Substitutions in a minibinder against a Nitrospinota carbonic anhydrase

The target is a carbonic anhydrase from Nitrospinota, possibly a single domain of it.

Target sequence: MQRLIWITIFLMTFSLPAWAQESLDNAYCSDYHSARVKIVSDSSARKLTEASMTASGRSVIRINLGQLNELSNNARSFAVNFSCGRLVLGHLVKGAEDIYDHYDQVGNADCWAAGKLFYSGRIDKNGVTALEEEINQLNREQWSHFPGPVRVVALNDTCELKPLN

Starting minibinder sequence: MLSPQQQRYHELRARIAALAAAPEVDPERLAEVREDAKEALNEPHDDTDPDYFDFVRAVMGYLALLRRAR

Backbone model:
């Protein structure tokens, strides 16, 4: 009786905590070929997240977990999903015609990331506004560690995020 | 004292601000600013230069404003 109760309690404590479930949701990414993207922790990486492709054409997201501590959980999740959006939208294969085409690609990845958070129910419209304000207040040093080029993020005005009902 | 590159950043930011403040976008002025800004963005630069940082944000902010107007 006592040992069986102890084993039962131990098994019930293997439930994933809320923060681990949010991390698993953010870790899932499939690229433009529907291939699962590998997410790699790299404490030497300069960026919070960075999308890349190996020489064999495999899609990878490198994450430096040490760089995300001062951002909100939503902003850290946005950063991961921005890098995923770059891969889903095929930006690393297509490349950019010029710097302005690159900025358009970046904006589309921002909208993909915001859409993933919004349509999954992680954030609502107020959450989108708060996320936009947080990212647009990043200083120069923080931008050097945030994925993509220095920019102004305009999620509410450019991403057409509408409630499904 | 500003370098010639930093002076160009300030001049381009002023031209962008003028376009953003105008009641209508002049397509010829927009095209000129876009080309001049593209040349400046493609130049080698010091990543730690705060005038570069402000310039890139001005360019990106204006592009977002143009998307809103569509």

Every complex described here is a computed model, and every binding outcome is a prediction drawn from those models, not a measurement.

The first mutant carries F53R and is probably a weaker binder than the parent sequence, the best design so far, which at this point is the starting one. F53, on the binder's third helix, rests against target N139, R140, W143 and V150. With arginine there, the model finds no reliable binding mode. A likely reason is that a charged, flexible side chain replaces a ring suited to tryptophan and valine, and brings its charge close to target R140.

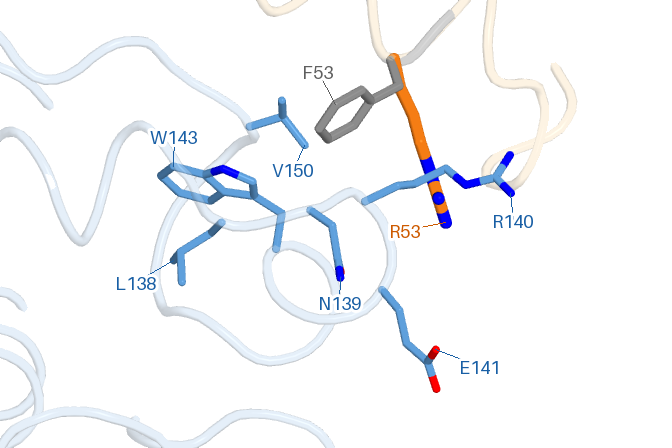
F53R, overlaid on the parent's pose near target N139, R140, W143 and V150, with the old side chain in gray, the new one in orange and target residues in blue. Here and below, any dashes link polar atoms that lie close in one sampled model; only those that persist from model to model count as bonds in the text.

With F53S and R68E together, predicted affinity is reduced. Serine is too small to cover the surface that F53 does, and glutamate puts a negative charge where R68, later in the same helix, forms a salt bridge with target D157. The complex becomes uncertain, and either substitution could be responsible.

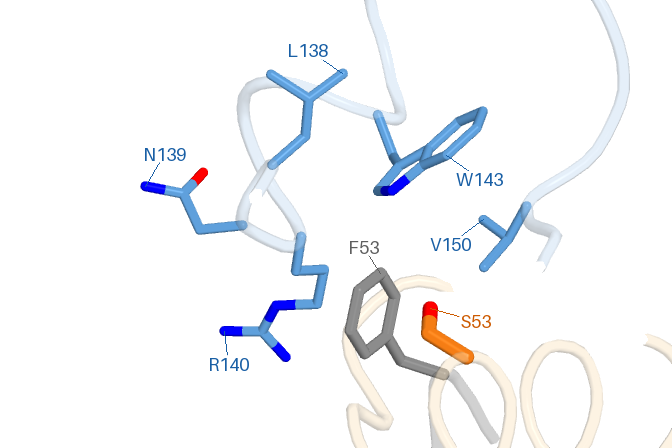
F53S, overlaid on the parent's pose near target N139, R140, W143 and V150.

The predicted effect of K38I is a reduction in binding. K38, on the binder's second helix, lies against target D98 and Y100, with a salt bridge to the first and a backbone hydrogen bond to the second. The mutant has no dependable pose. Isoleucine cannot pair with aspartate, and its short, branched shape may also fit less well along the tyrosine.

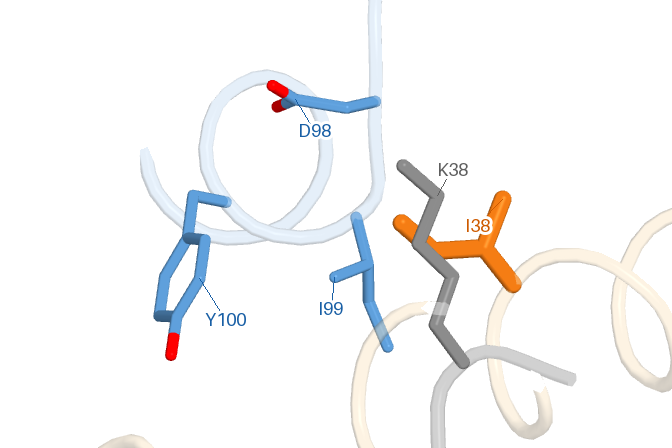
K38I beside target D98, I99 and Y100.

Carrying R34E and F53Q, the binder is expected to attach less firmly. R34, on the second helix, touches target Y100 and shares a backbone hydrogen bond with it. Glutamate shortens that side chain and reverses its charge, while glutamine at 53 offers target W143 and V150 a polar amide in place of a ring. The model cannot place this mutant with confidence, and the two effects cannot be separated.

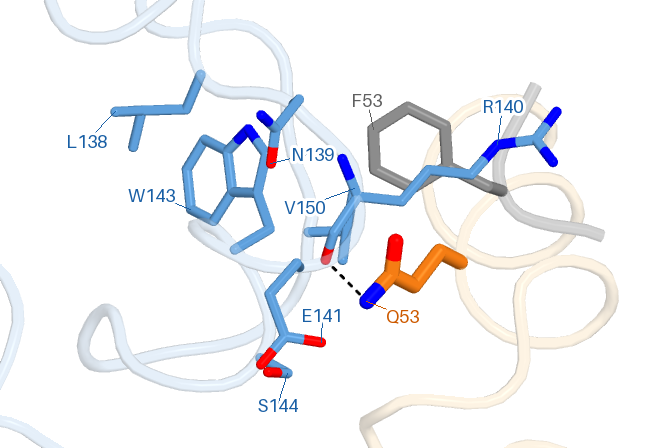
F53Q among target N139, R140, W143 and V150.

Predicted affinity for the D49A mutant stays about the same. D49 lies in the loop leading into the binder's third helix and only grazes target R140, as does the alanine. An aspartate near an arginine might look useful, but this one appears to contribute little. The parent sequence keeps D49.

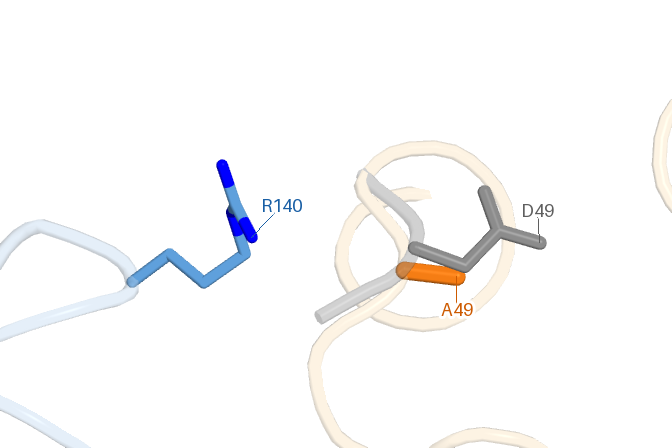
D49A near target R140.

For R29L with A37I, the prediction is a loss of binding. Both sit on the binder's second helix, where R29 has no consistent contact with the target and A37 just brushes target Y100. The mutant yields no trustworthy complex. So little contact is at stake that it does not explain the result, although crowding by isoleucine is possible.

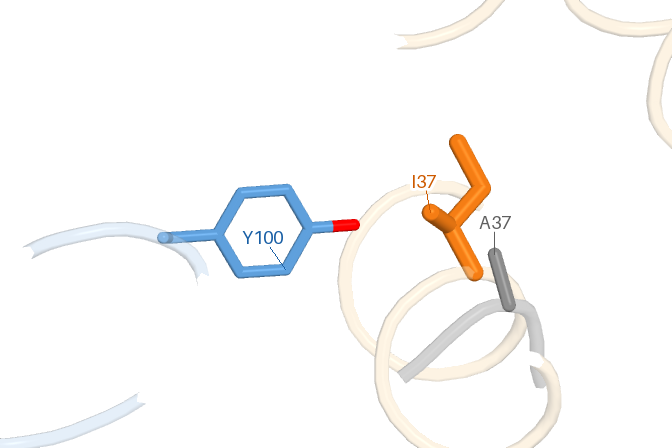
A37I near target Y100.

Against the parent sequence, the F53L mutant is probably the weaker binder. Leucine keeps the position hydrophobic, yet the well-defined pose, with F53 against target N139, R140, W143 and V150, is lost. Hydrophobicity alone therefore seems insufficient, and the site may need the size and flat face of an aromatic ring.

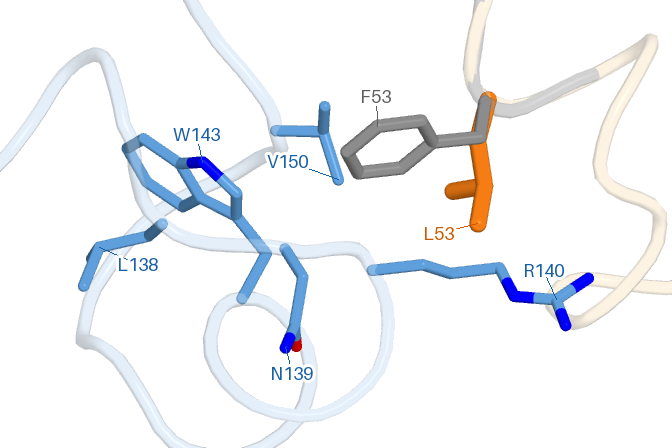
F53L, overlaid on the parent's pose near target R140, W143 and V150.

After L63H, modelled affinity is essentially unchanged. L63, on the third helix, leans on target Y100. Histidine keeps that contact, reaches target Y103 and hydrogen-bonds to target D104, while binder K38 stops packing against target D98. The gains and the loss may offset each other, and the parent sequence retains leucine.

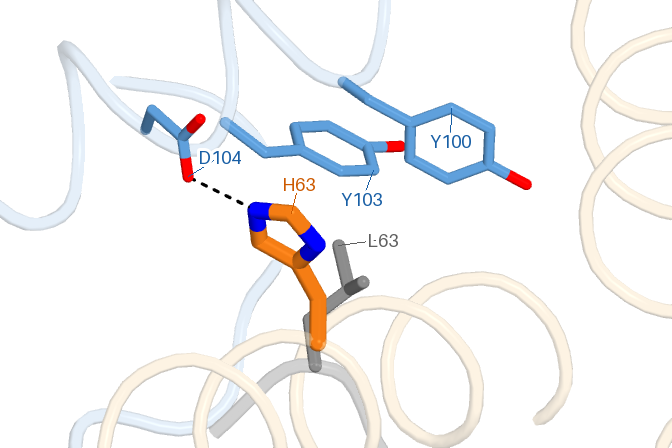
L63H with target Y100, Y103 and D104.

A37Q is predicted to reduce binding. The small alanine makes only glancing contact with target Y100, and with glutamine the model no longer settles on a pose. As with the earlier isoleucine, a larger side chain may lack room in this version of the binder.

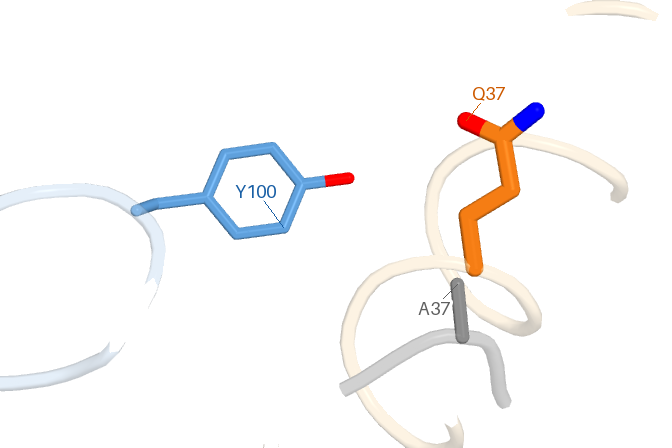
A37Q near target Y100.

With T48L, the binder is expected to attach far more firmly. This loop residue has a backbone hydrogen bond with target R140 both before and after, so the contacts do not account for the size of the gain. Leucine may suit the loop's conformation better, or cover the nonpolar parts of nearby target side chains. T48L enters the parent sequence.

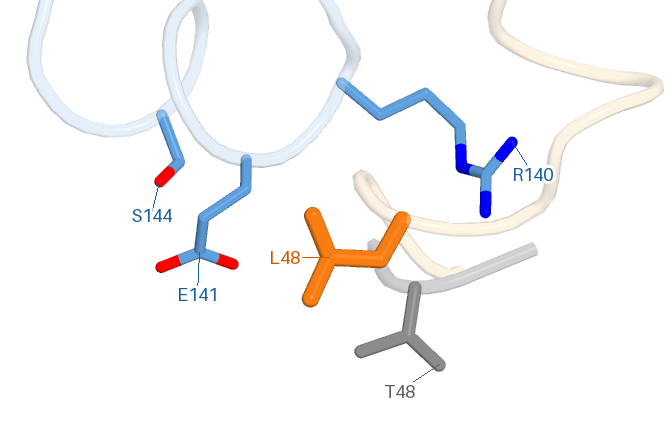
T48L near target R140, E141 and S144.

Predicted affinity for the R57L mutant drops sharply. From the third helix, R57 hydrogen-bonds to the backbone of target N136 and R151 and lies against target V150, R151 and V152. No convincing complex forms with leucine. It could in principle pack against the valines, but it has neither the reach nor the hydrogen-bond donors that probably anchor arginine to the target's main chain.

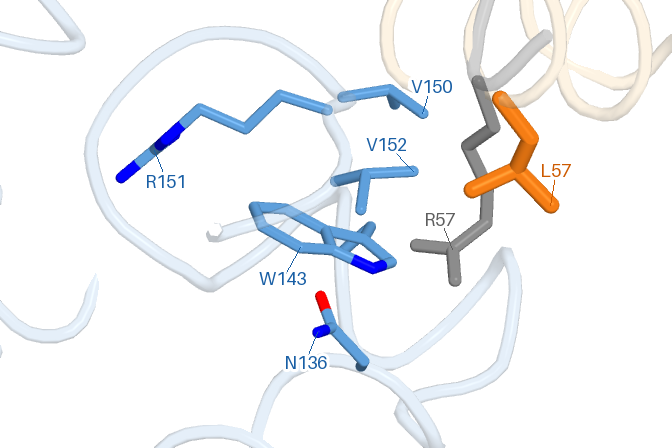
R57L, overlaid on the parent's pose near target N136, V150, R151 and V152.

A37I, now the only substitution in its mutant, is predicted to bring a large loss. The alanine's faint contact with target Y100 gives way to an unresolved pose. This shows that isoleucine can do harm without R29L, and again suggests a shortage of space around position 37 in this parent sequence.

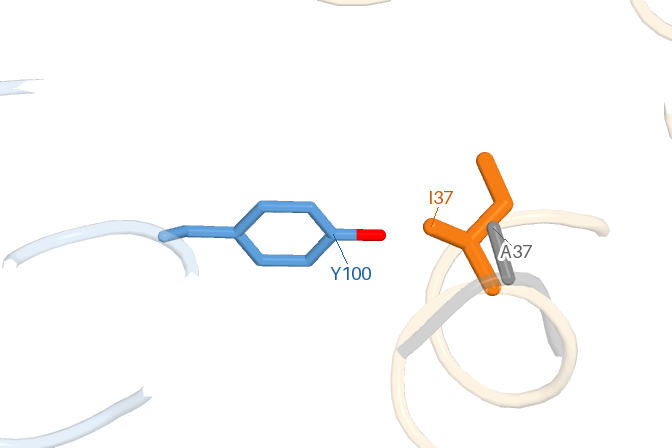
A37I, overlaid on the parent's pose near target Y100.

The L48F mutant is probably a much weaker binder than the parent sequence. L48 has its backbone hydrogen bond with target R140, whereas the phenylalanine mutant cannot be reliably positioned. Since leucine does better than both threonine and phenylalanine, the position seems to prefer a medium-sized aliphatic side chain, and a rigid ring may be too bulky.

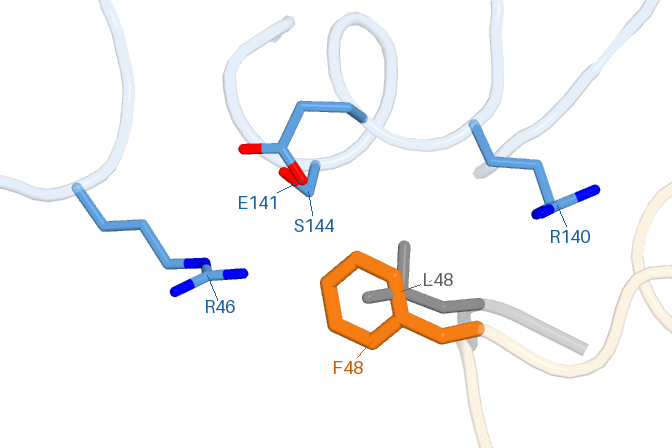
L48F near target R46, R140, E141 and S144.

Computed affinity improves after R68A. In the current parent sequence, R68 touches target D157 but no longer forms the salt bridge seen in the starting design, and alanine keeps the contact. The contacts offer no clear reason for the gain, though a long, flexible side chain without a charge partner may be dispensable, and alanine favors helix formation. R68A is carried forward alongside T48L.

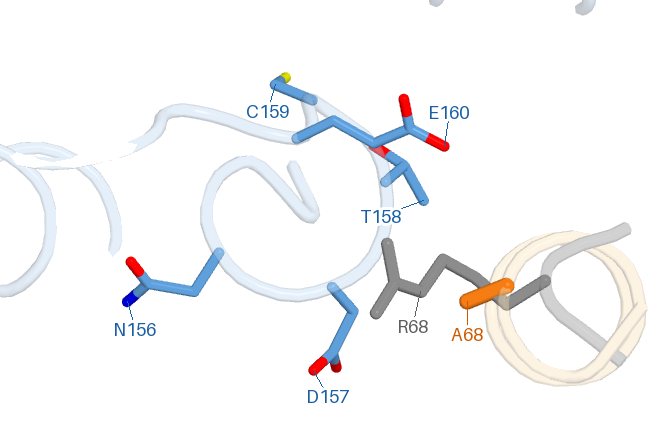
R68A beside target N156, D157 and T158.

The predicted effect of A37I together with V56A is an improvement. I37 now sits squarely against target Y100, and A56, on the third helix, touches target V150 as the valine did. The surrounding interface also shifts. Binder K38 picks up target I99, binder L41 picks up target Y103, and binder L48 picks up target E141. In exchange, K38 stops packing against target D98, and binder L41 and M60 lose target Y100.

The smaller residue at 56 may let the helices settle in a way that accommodates I37. However, V56A is not tested alone, and R68A has been added since A37I was last tried, so neither member of the pair can be given the credit. Both join the parent sequence.

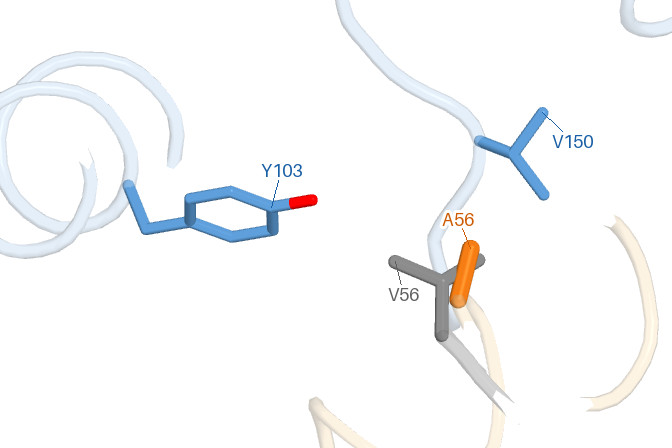
V56A with target Y103 and V150.

When R57L is introduced into this updated parent sequence, the binder is expected to attach far less firmly. R57 still hydrogen-bonds to the backbone of target N136 and R151 and lies along target V150 and V152, and leucine again leaves the pose undetermined. The gains elsewhere apparently cannot make up for this anchor.

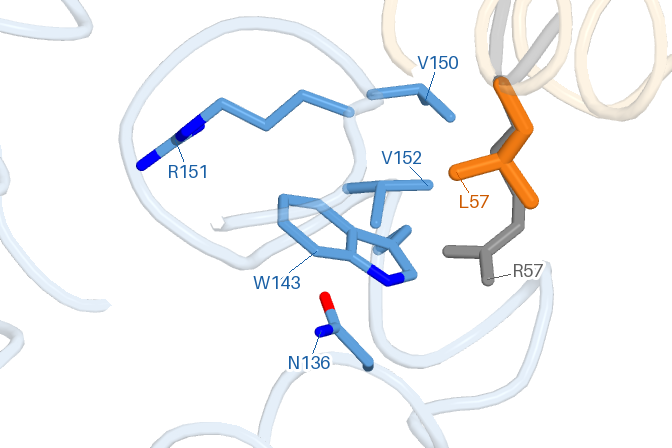
R57L, overlaid on the updated parent's pose near target N136, V150, R151 and V152.

Predicted affinity for the M60G mutant holds roughly level. M60, on the third helix, presses against target Y103, R151 and V152, which glycine hardly reaches. Binder R67 gains a salt bridge with target D104, a contact with target G107 and a hydrogen bond to target N108. Meanwhile, binder K38 loses its salt bridge with target D98 and its packing on target Y100, and binder L41 loses target Y103. The binder seems to shift and trade one set of contacts for another. M60 stays in the parent sequence.

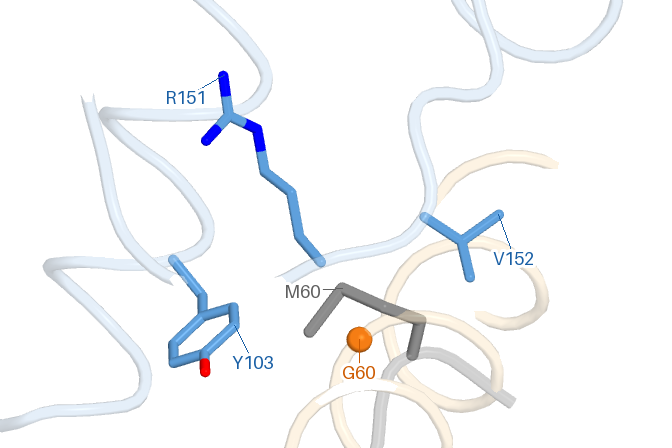
M60G near target Y103, R151 and V152.

For F53S on its own, the prediction is a large loss of binding. F53 still covers target N139, R140, W143 and V150, and the serine mutant has no credible pose. Serine is thus damaging without R68E, most likely because it leaves that surface uncovered.

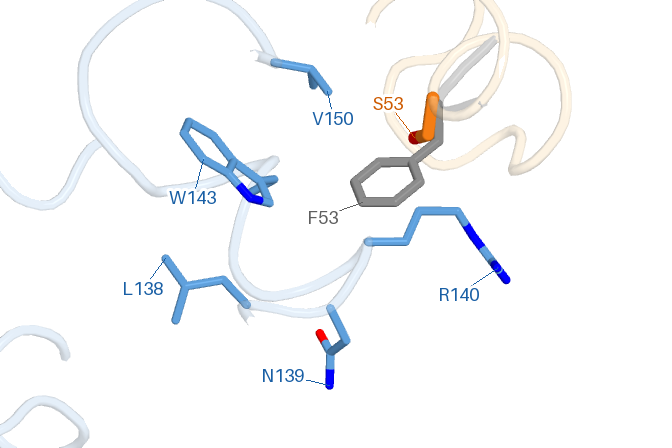
F53S, overlaid on the parent's pose near target N139, R140, W143 and V150.

The best design overall carries A37I, T48L, V56A and R68A. It is predicted to bind far better than the starting minibinder, and its interface is modelled with confidence.

Final sequence: MLSPQQQRYHELRARIAALAAAPEVDPERLAEVREDIKEALNEPHDDLDPDYFDFARAVMGYLALLRAAR

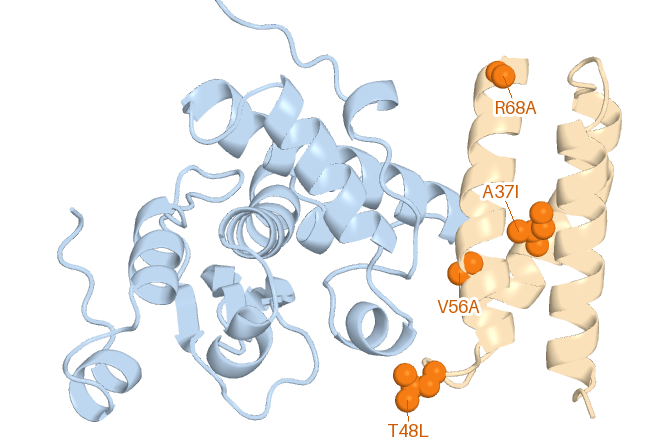
The whole final complex, with the target in pale blue, the binder in pale orange and the side chains that differ from the start as orange spheres.

The predictions favor a binder that holds two neighboring patches of this target. On the patch running from target N136 to V152, they favor phenylalanine at binder position 53, against W143 and V150, and arginine at 57, reaching the backbone of N136 and R151. Arginine, serine and leucine at 53 all lower predicted binding, as does leucine at 57. At loop position 48, beside target R140 and E141, leucine is strongly preferred to threonine or phenylalanine.

On the patch formed by target D98, I99, Y100 and Y103, the predictions favor lysine at binder position 38 over isoleucine, with binder R34, L41, Y62 and L63 also contacting the patch. Extra bulk at 37 is best avoided in isolation, since isoleucine is favored there only in a design that also has alanine at 56 and 68. Binder positions 49, 60 and 63 tolerate the substitutions tried without a predicted gain, and at 68 alanine is favored over arginine despite the nearby target D157.